The target was a KilA-N DNA-binding domain-containing protein from Gammaproteobacteria.

Target sequence: MTLEPIDYNGTPTLSFRQADEMNGFTKGTTFRLFKHSGDALQEGRDFFYFPASEYGEWIETLRAAGKVYRTSRHLVLLTREGYERLQSL

Starting antibody Fv, numbered sequentially along each chain: VH: EVQLLESGGGLVQPGGSLRLSCAASGFTVSDYFMSWVRQAPGKGLEWVSSISDDDDETYYADSVKGRFTISRDNSKNTLYLQMNSLRAEDTAVYYCARSNGYDDKIRYNFAVWGQGTTVTVSS VL: QAVLTQPASLSASPGASASLTCTLRSGIDVEWWPIYWYQQKPGSPPQYLLRYGFDRVKQQGSGVPSRFSGSKDASANAGILLISGLQSEDEADYYCMIINDRLFVFGGGTKLTVL

In silico complex, binder last:
Amino acid sequence: MTLEPIDYNGTPTLSFRQADEMNGFTKGTTFRLFKHSGDALQEGRDFFYFPASEYGEWIETLRAAGKVYRTSRHLVLLTREGYERLQSL
Amino acid sequence: EVQLLESGGGLVQPGGSLRLSCAASGFTVSDYFMSWVRQAPGKGLEWVSSISDDDDETYYADSVKGRFTISRDNSKNTLYLQMNSLRAEDTAVYYCARSNGYDDKIRYNFAVWGQGTTVTVSS
Amino acid sequence: QAVLTQPASLSASPGASASLTCTLRSGIDVEWWPIYWYQQKPGSPPQYLLRYGFDRVKQQGSGVPSRFSGSKDASANAGILLISGLQSEDEADYYCMIINDRLFVFGGGTKLTVL
């Protein structure tokens, strides 16, 4: 199955799971990189954040489709710029 | 010194079985995604199977799904490939290769290869 | 409808440059996938050369000379391995690879002849 970026308002994005799977990373690697990125990434430019309280139904749809990990609570979607910047750190 | 050494290849009839072994030294096999890659005579490289670094998940090429099983024995630091229902098209040199481990700063894949073991499936 | 397509062969003179292409199937956008490159000489296992993701994300294998470099041509939907200052020992088979949903996919390989 070919991996497809997640469309958010016309912007192609990747979940942490998708980034792990495209790079052969151990499960959770992209999340750990993101968590430790500090001020290097900017919301809106590099990623979008979706709290489960507001987006639970969409997040569950993505989880059921295998696009996010079962253990993920909130959703972070990386833009191409964020994906590139995160891998440079 | 990091090394991978494959063994267990040989001549087998169609429908037969073989188990390949890959003994690892210089690193702990369970810290890395480990893979089997094969190369038929005169042909290119074909990925066969991988096992994750915490042994939770296994992955297979469509050509071997249901017939091959990847596993590892952490106490022996050894990766295995159980090959059942072998076919002539499975004839190849089988390489063991190390993928990325937990070290998220290293984005190499298949940077460490064994020398390979030859499987011949013929009547 | 191979996922990765490489020309079967390429020839170039010593001291020149060779540009090896790895074209992704329509519907797989090269801009998202890191491209891995391997060299294989007769009778030997493959050897990792480099990974090219973006200008800022390229990783050379241990002991691989800097005359090997990677790039992408988005308009051709292709990864590119450039070998400058060709030497006789560069004569080999070259494979590209991507990781698609934990599945590793190799190109068919290019035989580079240096003469």

All structures and changes in binding described here came from prediction, not from measurement.

## Mutant 1: VL W32->L

VL W32, in CDR-L1, lay against target P5, P12, L14, R80 and Y83 and made a backbone hydrogen bond with Y83. Its replacement by leucine was computed to be unfavorable, and the starting design remained the current lead. Leucine kept only the interactions with target Y83, and the antibody shifted on the target. The smaller side chain probably could not span the largely nonpolar patch covered by the indole ring.

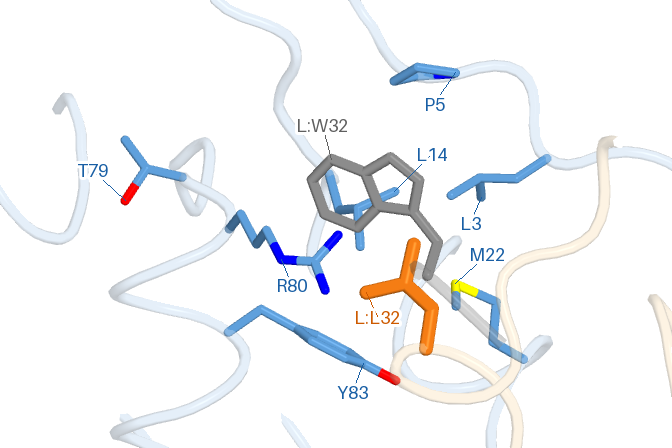
VL W32->L is shown near target P5, L14, R80 and Y83, with the old side chain in gray, the new one in orange and target residues in blue. Only one of the repeated predictions is pictured each time, with dashes for its possible hydrogen bonds; a bond that most other predictions lack is treated as absent in the text.

## Mutant 2: VL N100->L

In CDR-L3, VL N100 formed a hydrogen bond to the backbone of target L3. Leucine left predicted binding about the same and was not kept. It rested against target L3, so nonpolar contact may have offset the lost bond.

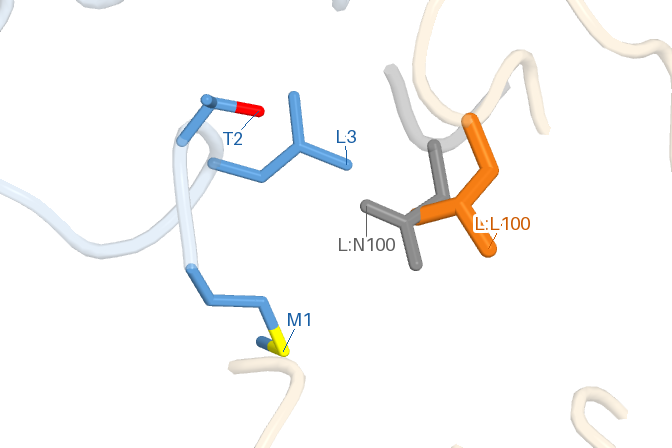
VL N100->L is shown beside target M1, T2 and L3.

## Mutant 3: VL Y36->R

VL Y36, in CDR-L1, only grazed target N23. Arginine here was computed to be favorable, and this mutant became the current lead. The arginine also made little contact with N23, but other residues adjusted: VH Y108 met target G24 and VL D101 engaged target E21, while VH contacts with target F25, T26 and R32 disappeared. The local contacts did not explain the gain, which may have been indirect.

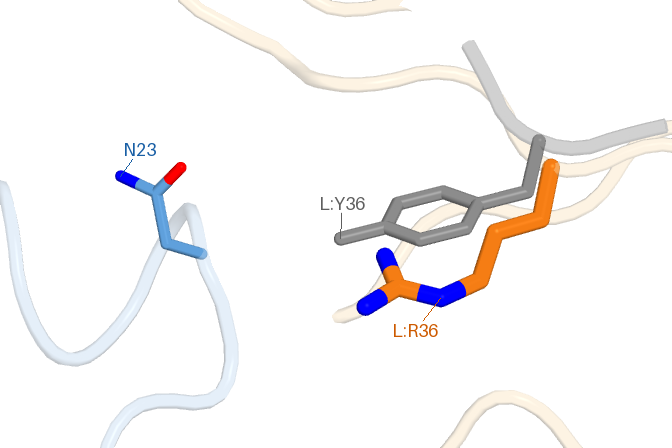
VL Y36->R is shown with target N23.

## Mutant 4: VL G53->L

VL G53, in CDR-L2, had no consistent contact with the target. The computed effect of leucine was favorable, and the edit joined VL R36 in the current lead. The new side chain packed against target Y83, probably burying aromatic surface that glycine had left uncovered.

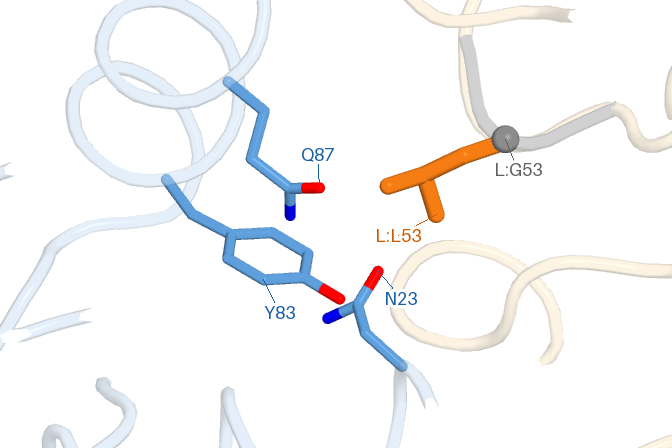
VL G53->L appears among target N23, Y83 and Q87.

## Mutant 5: VL L53->M

The leucine resting on target Y83 was next exchanged for methionine. This edit was computed to be strongly unfavorable, so VL L53 stayed. Methionine still touched Y83, and the loss of contact between VL W32 and target T79 did not clearly account for so large a penalty. A branched side chain may have fitted better than a longer, more flexible one.

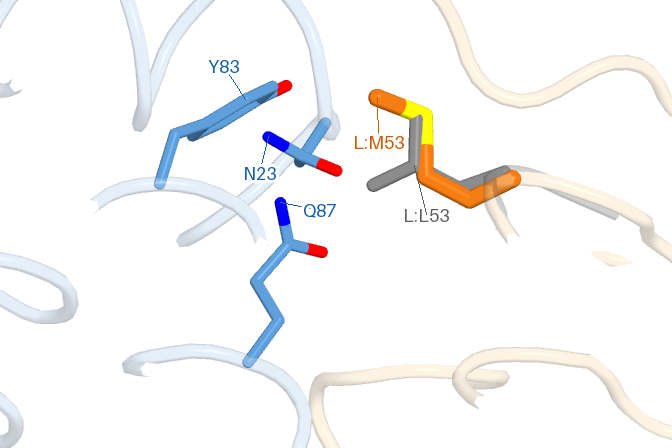
VL L53->M appears among target N23, Y83 and Q87.

## Mutant 6: VL R102->N

VL R102, in CDR-L3, donated a hydrogen bond to the backbone of target F25. The change to asparagine was computed to be neutral, and the current lead stood. Asparagine lost that bond and merely brushed target E21, while VL P34 gained contact with target M22. The bond apparently contributed little or was compensated for.

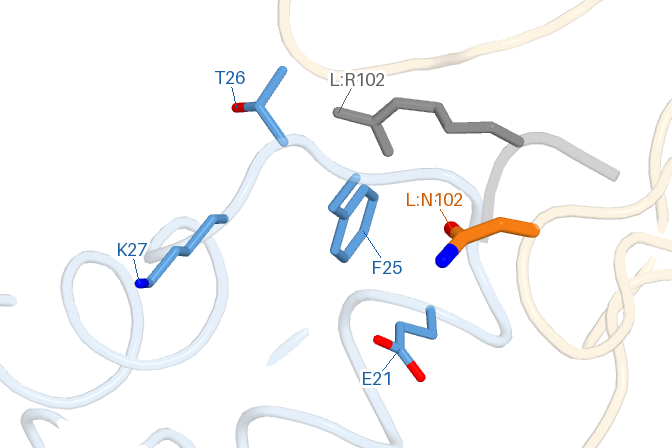
VL R102->N is drawn with target E21, F25, T26 and K27.

## Mutant 7: VH N109->Y

In CDR-H3, VH N109 made no lasting contact with the target. Tyrosine was computed to be favorable and was carried forward with VL R36 and L53. It lay against target G24, which VH Y108 no longer touched, and hydrogen-bonded to the backbone there. Glycine leaves its backbone accessible, which likely suited a ring long enough to reach it and tipped with a hydroxyl.

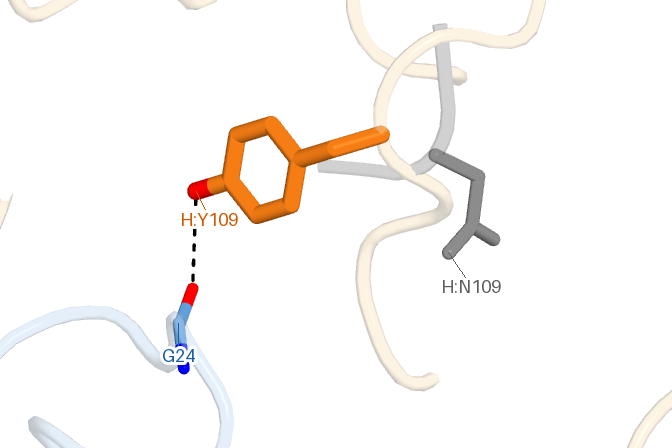
VH N109->Y is drawn with target G24.

## Mutant 8: VL D101->Y

VL D101, in CDR-L3, touched target E21, placing like charges close together. Tyrosine made no appreciable difference to predicted binding and was not adopted. It packed against E21, with a hydrogen bond between their backbones. Since removing the charge brought no gain, the repulsion was probably mild.

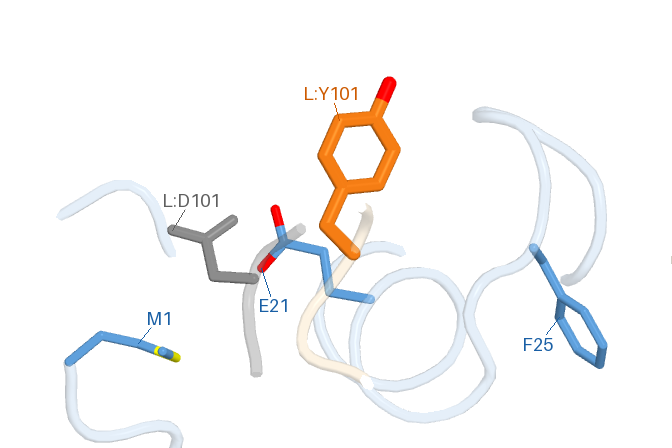
VL D101->Y is shown near target M1, E21 and F25.

## Mutant 9: VL D101->W

The same aspartate beside target E21 was changed to tryptophan. Again the computed effect was neutral, and aspartate was retained. Tryptophan engaged E21 as tyrosine had and also reached target K27, while VH R107 lost its hydrogen bond to target T26. Extra bulk seemed to offer no net benefit.

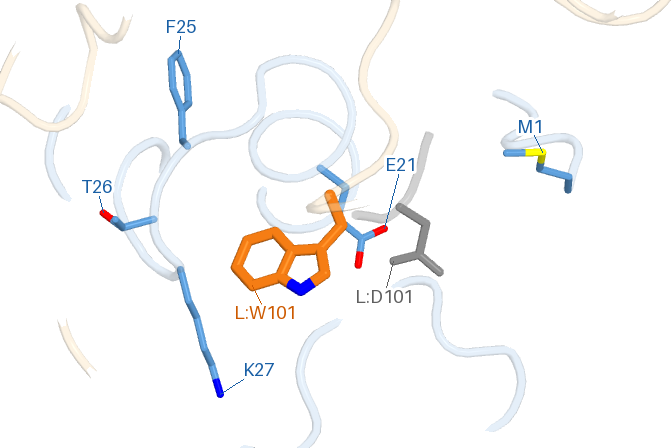
VL D101->W is shown near target E21, T26 and K27.

## Mutant 10: VL N100->L

Leucine was tried again at VL N100, which in the current lead only skimmed target M1 and L3. Predicted binding was essentially unchanged, so asparagine remained. Leucine once more leaned on target L3, and the matching results in both backgrounds suggested a tolerant position.

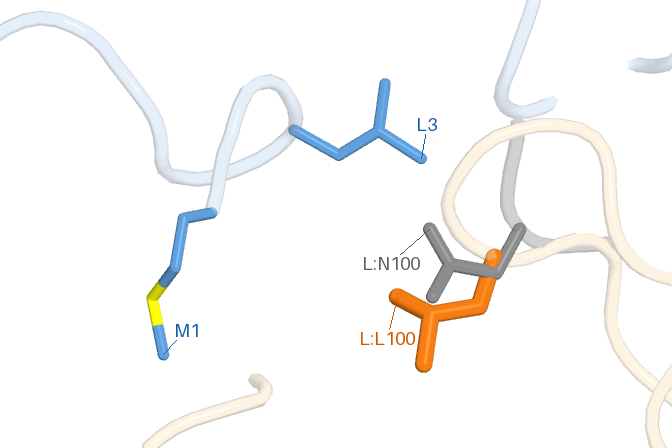
VL N100->L appears beside target M1 and L3.

## Mutant 11: VL R56->S

VL R56, in CDR-L2, contacted target S88 and sat near the positive charge of target R85. Serine was computed to be about equivalent and was not kept. It removed the like-charge pairing and hydrogen-bonded to target E84, but the S88 contact and the bond from VH R107 to target T26 were lost. These effects may have canceled.

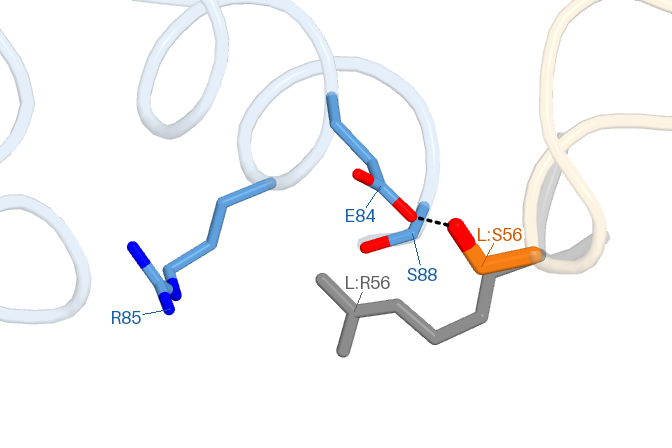
VL R56->S appears beside target E84, R85 and S88.

## Mutant 12: VL D101->L

Leucine replaced VL D101, the acidic neighbor of target E21. The result was computed to be unfavorable, leaving the current lead in place. Leucine touched E21 without the backbone hydrogen bond made by both aromatic replacements, so it may have compensated less well for losing aspartate. VH R107 also lost its bond to target T26, but that had happened in neutral mutants too, and the cause remained uncertain.

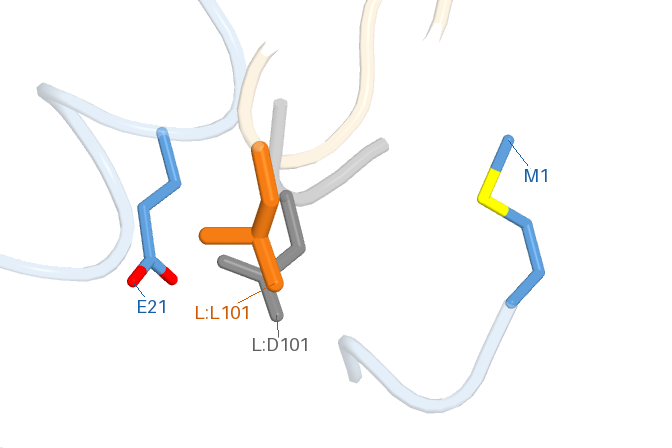
VL D101->L is drawn with target M1 and E21.

## Mutant 13: VL W32->I

In the current lead, VL W32 contacted target P5, P12, T13, L14, M22, T79, R80 and Y83. Isoleucine was computed to be highly unfavorable and was rejected. No reliable binding arrangement emerged, so its contacts could not be assigned. Together with the leucine mutant, this suggested that the patch needed a broad ring and that hydrophobicity alone was insufficient.

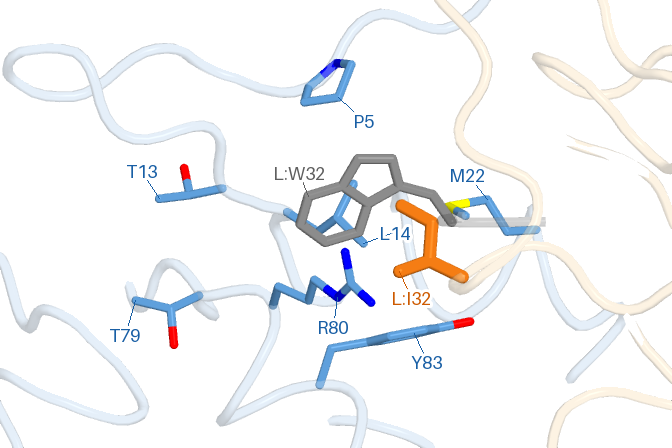
VL W32->I is drawn with target P5, L14, M22, R80 and Y83.

## Mutant 14: VL E31->D

VL E31, in CDR-L1, lay along target R80 and formed a salt bridge with it. Shortening it to aspartate had little computed effect, and glutamate stayed. The salt bridge survived without the packing, suggesting that side-chain length mattered little while the charges still met.

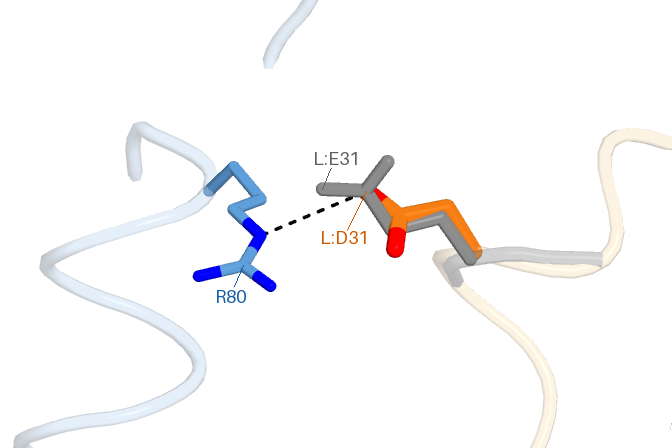
VL E31->D is shown with target R80.

## Mutant 15: VL I99->R

VL I99, in CDR-L3, sat against target G24. The computed effect of arginine was strongly unfavorable, and isoleucine was retained. Arginine formed a salt bridge with target E21, but the antibody shifted and VH Y109 lost its hydrogen bond to G24. The long, charged side chain probably disturbed the fit around this loop more than the ion pair could repay.

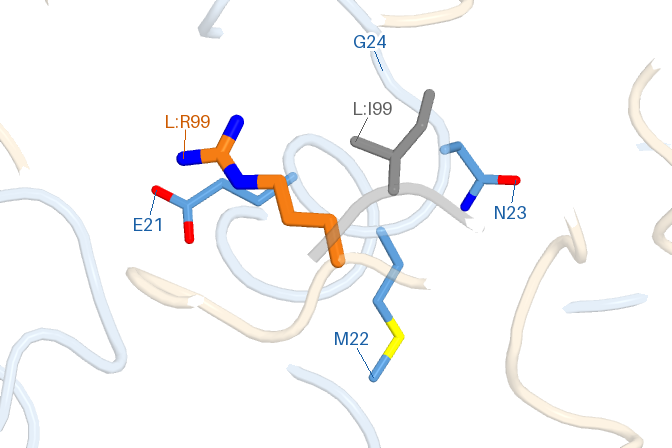
VL I99->R is shown with target E21, M22, N23 and G24.

## The resulting design

The best design combined VL Y36->R/G53->L with VH N109->Y. It was predicted to bind far better than the starting antibody, with a confidently modelled interface.

Final sequence: VH: EVQLLESGGGLVQPGGSLRLSCAASGFTVSDYFMSWVRQAPGKGLEWVSSISDDDDETYYADSVKGRFTISRDNSKNTLYLQMNSLRAEDTAVYYCARSNGYDDKIRYYFAVWGQGTTVTVSS VL: QAVLTQPASLSASPGASASLTCTLRSGIDVEWWPIRWYQQKPGSPPQYLLRYLFDRVKQQGSGVPSRFSGSKDASANAGILLISGLQSEDEADYYCMIINDRLFVFGGGTKLTVL

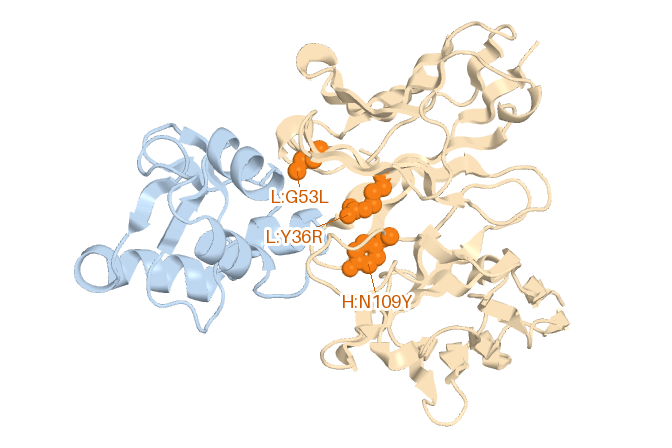
The whole final complex is shown with the target in pale blue, the antibody in pale orange and the side chains that differ from the start as orange spheres.

## What the target wanted from a binder

The predictions favored close nonpolar packing around target Y83, with tryptophan at VL 32 covering the broad adjoining patch and leucine at VL 53 against Y83 itself. Around target N23 and G24, they favored tyrosine at VH 109, isoleucine at VL 99 and arginine at VL 36, which hydrogen-bonded to the N23 backbone in the final model. Either acidic residue at VL 31 could pair with target R80.

VL 56, 100 and 102 tolerated the replacements tried, and VL 101 accepted aspartate, tyrosine or tryptophan. Removing nearby like charges brought no predicted gain. The edits to avoid were smaller aliphatic residues at VL 32, methionine at VL 53, leucine at VL 101 and arginine at VL 99.